The target is a universal stress protein from Haloferacales.

Target sequence: MYDSILVPTDGSEGTAVALEHALDIAKTRDATVHALSVVDRRIRMAAGVEQREAVANSLHDRAIEAVEAVADAARDADVQATTAVRKGVPYRCILDYADEHDVDLVVMGTHGRTGRDKLASLGSVTERVVQNTNRPVLVVSI

Starting nanobody, numbered sequentially along the chain: DVQLQESGGGLVQAGGSLRLSCAASGSILSMRRVGWWRQAPGKEREFVARIKDGIDIKLADSVKGRFTISIDSAENTLALQMNRLKPEDTAVYYCFANRRREYWGQGTQVTVSS

The predicted pose of the binder on its target:
Amino acid sequence: MYDSILVPTDGSEGTAVALEHALDIAKTRDATVHALSVVDRRIRMAAGVEQREAVANSLHDRAIEAVEAVADAARDADVQATTAVRKGVPYRCILDYADEHDVDLVVMGTHGRTGRDKLASLGSVTERVVQNTNRPVLVVSI
Amino acid sequence: DVQLQESGGGLVQAGGSLRLSCAASGSILSMRRVGWWRQAPGKEREFVARIKDGIDIKLADSVKGRFTISIDSAENTLALQMNRLKPEDTAVYYCFANRRREYWGQGTQVTVSS
Repeated sequence: MYDSILVPTDGSEGTAVALEHALDIAKTRDATVHALSVVDRRIRMAAGVEQREAVANSLHDRAIEAVEAVADAARDADVQATTAVRKGVPYRCILDYADEHDVDLVVMGTHGRTGRDKLASLGSVTERVVQNTNRPVLVVSI
Repeated sequence: DVQLQESGGGLVQAGGSLRLSCAASGSILSMRRVGWWRQAPGKEREFVARIKDGIDIKLADSVKGRFTISIDSAENTLALQMNRLKPEDTAVYYCFANRRREYWGQGTQVTVSS
């Protein structure tokens, strides 16, 4: 059953919709929510050498804000939450975190920060997670 | 509401052994997950070992072959046997349990000197 729920978050509106579903499940189950934000290592590496430190700091700050927003929402719903920020390739970090913490459910949206084009059926991070885990994944259409 | 209390930490020479124990105020066997995490100074807390549903054991790669996790149902305790300890095993070790909520002990220091 569901005792531990992972919500990867990037602070986008799509993540907020997925979070609403995760919190409803967690409240009903009295489960713990894990908020995970990933600082995408590939975005930092794509920046020019001179800008890499500033880009990394900005991305880190946004990641912290994203997980703190989830923690605030969980607190308002009387749901226990744990937050984490990781650096790396987003889908890999999500899979590794889920394995490490032995989560029961991953809740994701169909698109995240970069998924504005509705012509794509599923964002690349969500697709990779679904394809590479045997854990239940709840995909929330945006 | 479950309270967890670790014991058995201390100072040990490299290559030595320690056995950690975790006493629980509620039934350990009623928990879906019980286990050990550790945190070295300046590092994030990291997974060490857990038992899921009383029988499914998982160990971190860094401790496989050296650490053993077990439940003593008669004493209602969770144990971590740590053999062939290395300086990099130095950390505060936390007992962990999960059923619906997550419960953590206060931690016990393990220091491995070279």

All structures and changes in binding described here come from computation, not from measurement.

## Design 1: R100Y

What happens when Arg100, in the binder's CDR3 loop, becomes tyrosine?

Result: R100Y scores far below the starting design, which remains the baseline, the best design so far. Arg100 hydrogen-bonds through its backbone to target Asp3 and Thr32 and rests against target Asp30. Tyrosine yields no reliable model of the complex, so a poor fit for its rigid ring is only a possibility.

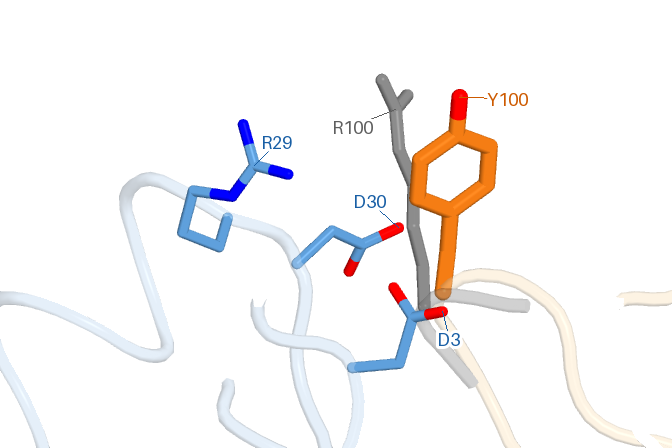
R100Y is shown with the old side chain in gray, the new one in orange, and target Asp3, Arg29 and Asp30 in blue. Here and below, any dashes link polar atoms that lie close in one sampled model; the text goes by what most predictions agree on, which may be fewer bonds.

## Design 2: R100G

How does the binder fare when R100G removes that side chain altogether?

Result: The calculation favors R100G, which joins the baseline. Gly100 gives up the packing against target Asp30 but keeps the backbone hydrogen bonds to target Asp3 and Thr32. The main chain seems to do the useful work here, and glycine may let it settle more comfortably.

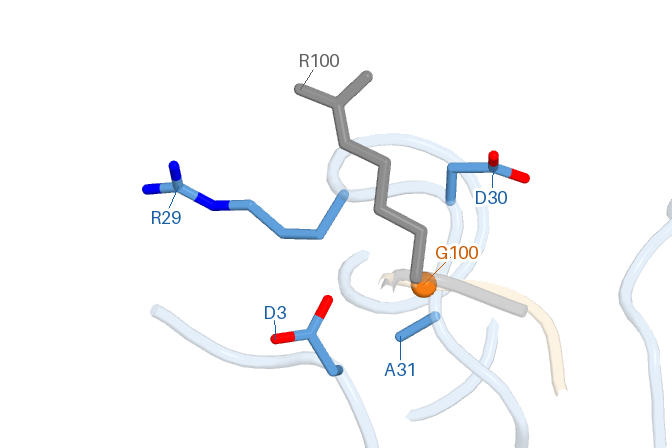
R100G is shown with target Asp3, Arg29, Asp30 and Ala31.

## Design 3: G100S

What does a small polar side chain, introduced by G100S, do at this position?

Result: Predicted affinity decreases, and Gly100 stays. Serine preserves the backbone bonds, packs against target Asp30 and hydrogen-bonds to that residue's backbone. These added contacts do not explain the decline. Perhaps the loop prefers a shape that glycine adopts more easily.

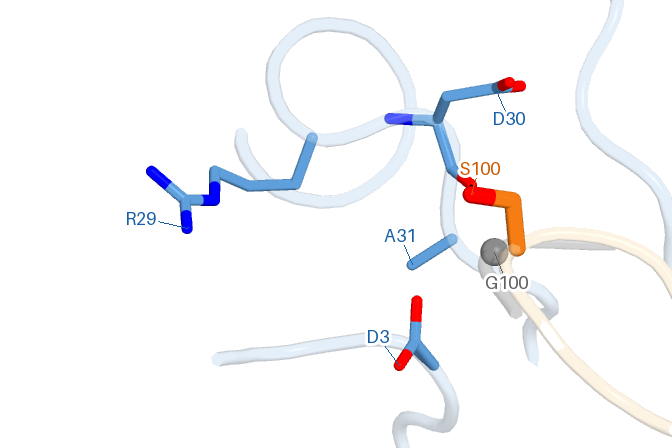
G100S appears beside target Asp3, Arg29, Asp30 and Ala31.

## Design 4: N98K

What is the effect of placing a positive charge in CDR3 with N98K?

Result: The mutation is predicted to be severely damaging and is dropped. Binder Asn98 only grazes target Asp3 and Thr32. Lysine might seem a natural partner for the aspartate, but the variant cannot be placed on the target with confidence, leaving no contacts to explain the loss.

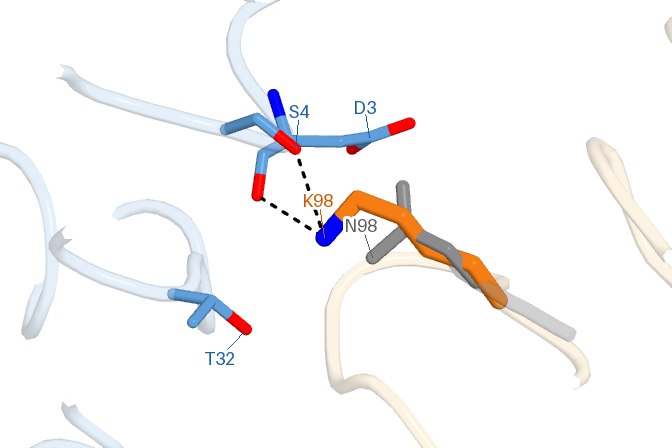
N98K is drawn with target Asp3, Ser4 and Thr32.

## Design 5: R101M

How does uncharged methionine compare with arginine at CDR3 position 101?

Result: R101M comes out behind in the prediction, so arginine is retained. Its salt bridge with target Asp30 gives way to a backbone hydrogen bond with that residue and packing against target Gln80. Elsewhere, binder Phe47 loses its packing against target Glu100, and binder Lys52 its salt bridge with target Asp102. The new contacts apparently fail to repay these losses.

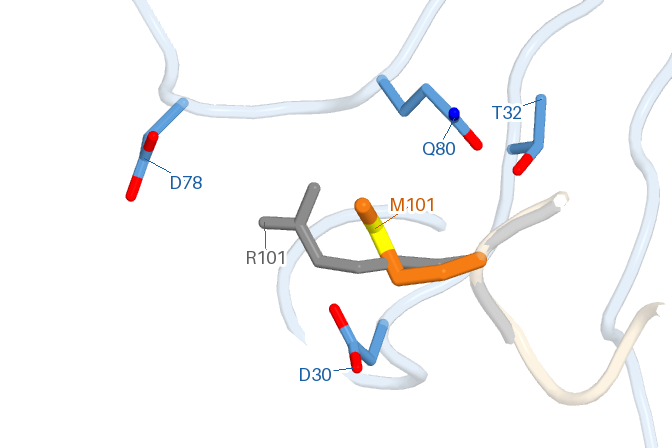
R101M is shown with target Asp30, Thr32, Asp78 and Gln80.

## Design 6: R33Y

What follows when R33Y puts an aromatic ring into CDR1?

Result: The calculation strongly disfavors it, and the baseline stands. Binder Arg33 forms salt bridges with target Asp102 and Asp104, and also lies against Asp102 and hydrogen-bonds to its backbone. No dependable binding arrangement emerges with tyrosine, plausibly because a neutral ring cannot replace a positive group beside these acids.

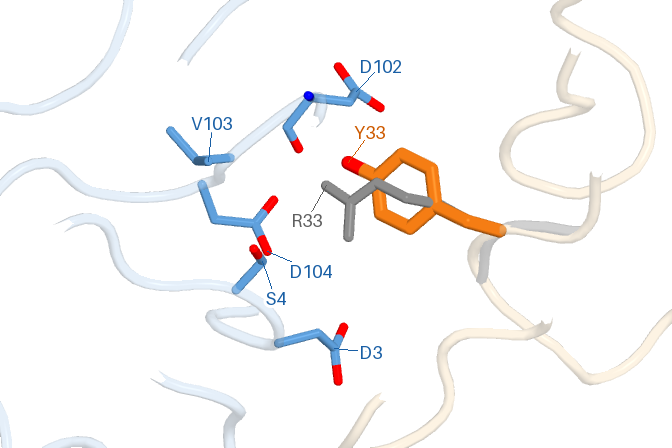
R33Y is overlaid on the earlier design's pose, with target Asp3, Ser4, Asp102, Val103 and Asp104.

## Design 7: K52Q

In CDR2, what comes of exchanging Lys52 for neutral glutamine?

Result: Predicted affinity increases, and K52Q is carried forward alongside R100G. Lys52 forms a salt bridge with target Asp102, whereas Gln52 hardly reaches it. Binder Lys58 gains a salt bridge to that aspartate, while binder Arg33 loses its own. With binder Arg50 also paired to Asp102, the site may be crowded with positive charge, which a neutral residue could relieve.

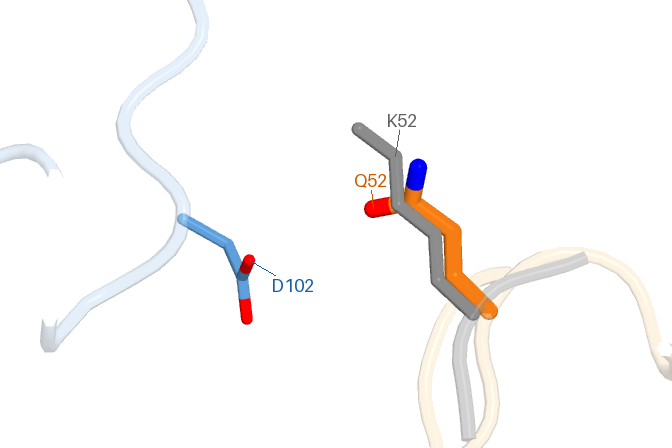
K52Q appears with target Asp102.

## Design 8: N98Q

N98Q keeps the amide at this CDR3 position but lengthens the side chain by one carbon. How does it fare?

Result: N98Q is predicted to be advantageous and enters the baseline. Asn98 makes only glancing contact with target Asp3 and Ser4, but Gln98 packs against Asp3 and hydrogen-bonds to its backbone and to Ser4. Nearby, binder Arg101 gains packing against target Asp30, and binder Gly100 loses its bond to the backbone of target Thr32. Given the outcome with lysine, the benefit probably comes from delivering an amide at a suitable distance, not from length alone.

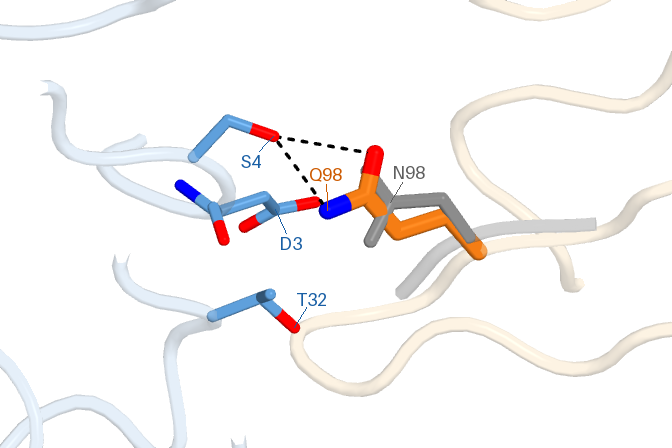
N98Q is drawn beside target Asp3, Ser4 and Thr32.

## Design 9: M31L

What does swapping one hydrophobic residue for another, M31L, do in CDR1?

Result: The mutation is predicted to be tolerated, with essentially no change, and is not adopted. Neither methionine nor leucine keeps a lasting contact with the target, which likely explains the indifference.

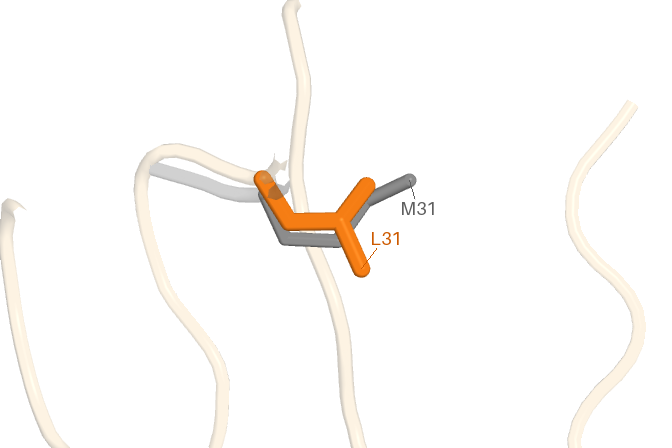
M31L is shown with no target residue near enough to draw.

## Design 10: R32P

How does the binder respond to proline in place of its neighboring Arg32?

Result: R32P falls far behind in the prediction and is discarded. Arg32 forms salt bridges with target Asp3 and Asp104 and a hydrogen bond to the backbone of target Met1. Proline, uncharged and unable to donate a hydrogen bond, holds no stable contact. Binder framework residues Trp37 and Phe47 also lose their packing against target Glu100, suggesting that the disturbance spreads beyond CDR1.

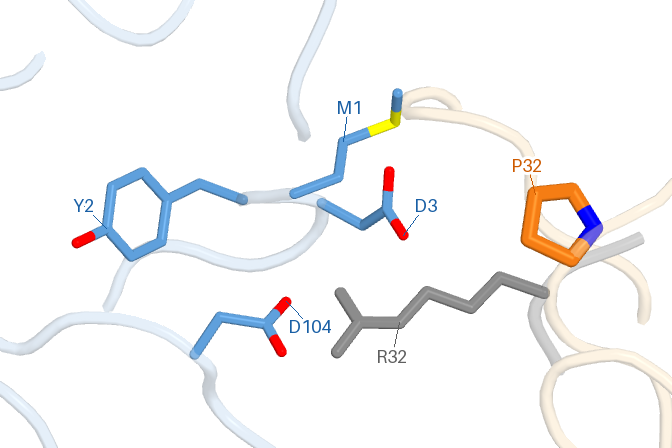
R32P appears with target Met1, Tyr2, Asp3 and Asp104.

## Design 11: G54N

What happens when G54N adds a polar side chain to CDR2?

Result: This design scores about level with the baseline, which keeps Gly54. Neither residue engages the target consistently. Binder Arg101 loses its packing against target Asp30, apparently at little cost.

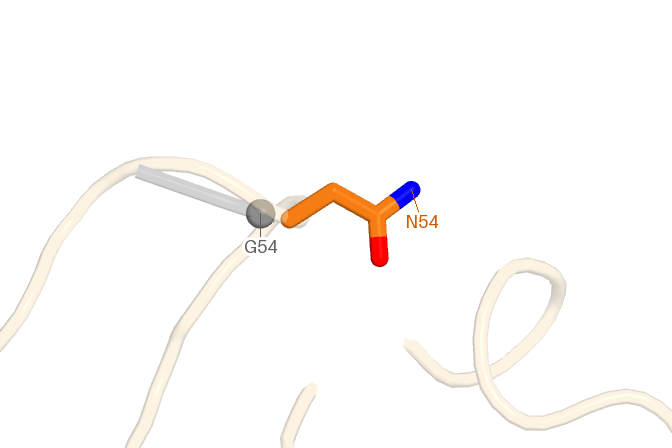
G54N is shown with no target residue within drawing distance.

## Design 12: R101I

What is the outcome of putting branched, hydrophobic isoleucine at binder position 101?

Result: Predicted affinity decreases sharply with R101I, so Arg101 remains. In the current baseline, arginine lies against target Asp30, and their backbones share a hydrogen bond. Isoleucine makes no persistent contact, the binder shifts on the target, and binder Gln98 stops packing against target Asp3. Together with R101M, this suggests that a positive side chain suits the surroundings of Asp30 better than a hydrophobic one.

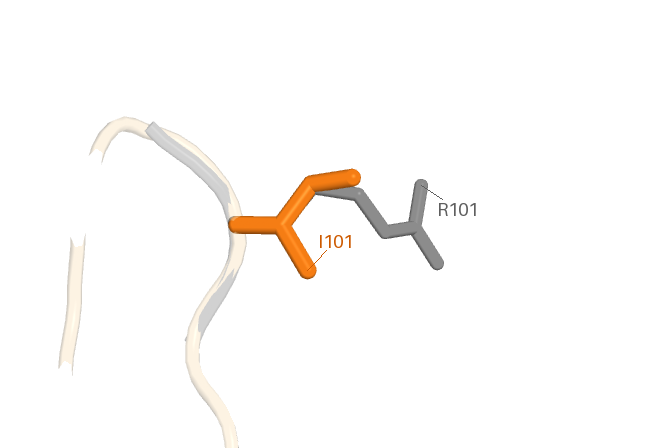
R101I is shown with the old binder overlaid on the variant's pose and no target residue near enough to draw.

## Design 13: G100L

How does leucine compare with glycine at CDR3 position 100?

Result: G100L is heavily disfavored by the calculation and is left out. Gly100 bonds through its backbone to target Asp3 and Thr32, whereas the leucine variant has no trustworthy placement. Considering arginine, tyrosine and serine as well, a reasonable inference is that a side chain here hinders the backbone's fit.

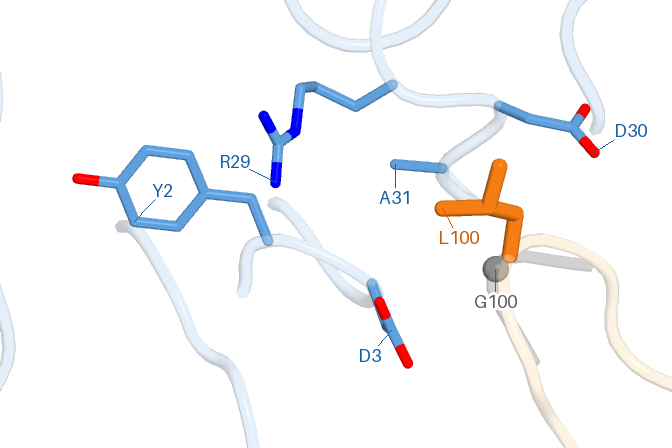
G100L is overlaid on the earlier design's pose, with target Tyr2, Asp3, Arg29, Asp30 and Ala31.

## Design 14: R33K

What happens when R33K trades one positive side chain for another in CDR1?

Result: The design scores far below the baseline, and Arg33 is kept. Lysine still packs against target Asp102 and bonds to its backbone, and adds a bond to the backbone of target His101. However, the salt bridge with target Asp104 disappears. Charge alone seems insufficient, and arginine's longer reach and broad guanidinium group may be needed to engage both aspartates.

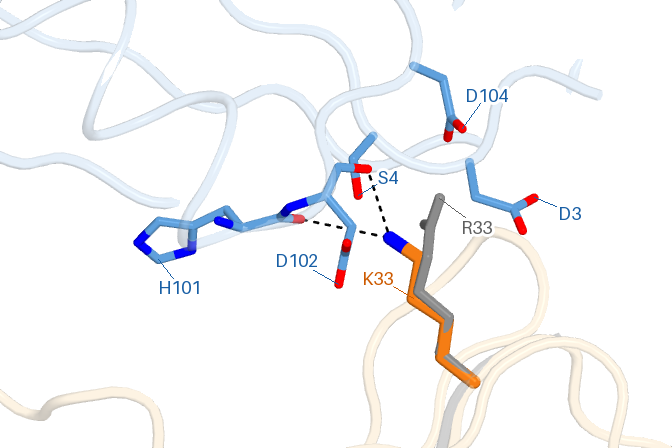
R33K is drawn with target Asp3, Ser4, His101, Asp102 and Asp104.

## Design 15: R32V

How does valine fare in place of the binder's Arg32?

Result: R32V is predicted to be highly damaging, leaving the baseline unchanged. Valine cannot reproduce arginine's salt bridges with target Asp3 and Asp104 or its side-chain bond to the backbone of target Met1, and no convincing complex emerges. Since proline also fares badly, losing these polar contacts is a likely shared cause.

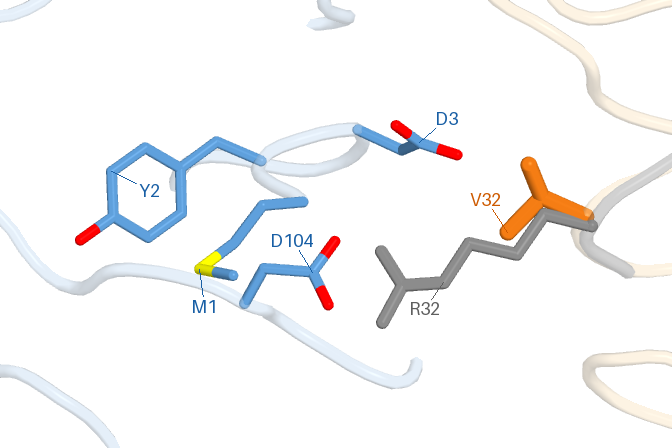
R32V is overlaid on the earlier design's pose, with target Met1, Tyr2, Asp3 and Asp104.

## What this target wants from a binder

The best design overall is K52Q/N98Q/R100G, which comes out far ahead of the starting nanobody in the prediction and has a confidently modelled interface.

Final sequence: DVQLQESGGGLVQAGGSLRLSCAASGSILSMRRVGWWRQAPGKEREFVARIQDGIDIKLADSVKGRFTISIDSAENTLALQMNRLKPEDTAVYYCFAQRGREYWGQGTQVTVSS

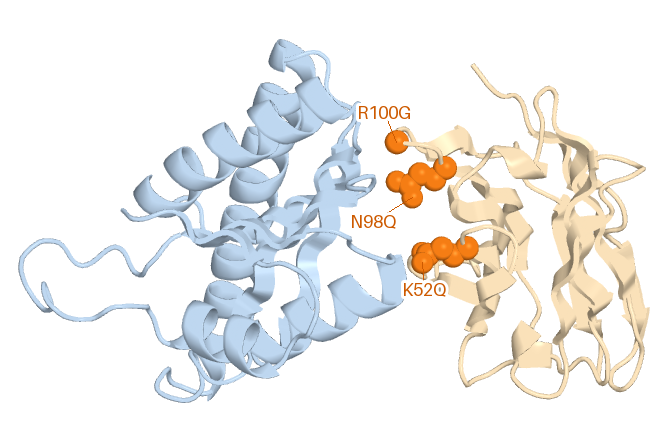
The final complex is shown with the target in pale blue, the binder in pale orange and the side chains changed by K52Q/N98Q/R100G as orange spheres.

The predictions favor well-placed arginines against this acidic surface. Binder Arg32 and Arg33 engage the patch formed by target Asp3, Asp102 and Asp104, while binder Arg101 lies against target Asp30. In CDR3, they also favor glutamine at 98, whose amide reaches target Asp3 and Ser4, and glycine at 100, where the backbone makes the bonds. Neutral glutamine is preferred to lysine at 52, with binder Arg50 and Lys58 pairing with target Asp102.

The modelled interface also includes binder Trp37 and Phe47 against target Glu100, binder Glu44 paired with target Arg86, and binder Glu102 contacting target Thr32, His34 and Gln80, though no mutation tests these positions. Binder positions 31 and 54 lack steady contacts and accept the substitutions tried without gain.

The calculations argue against replacing binder Arg32, Arg33 or Arg101, even with lysine at 33, and against adding a side chain at 100. They also caution against assuming that more positive charge suits an acidic target, since glutamine comes out ahead of lysine at 52 and lysine is strongly disfavored at 98.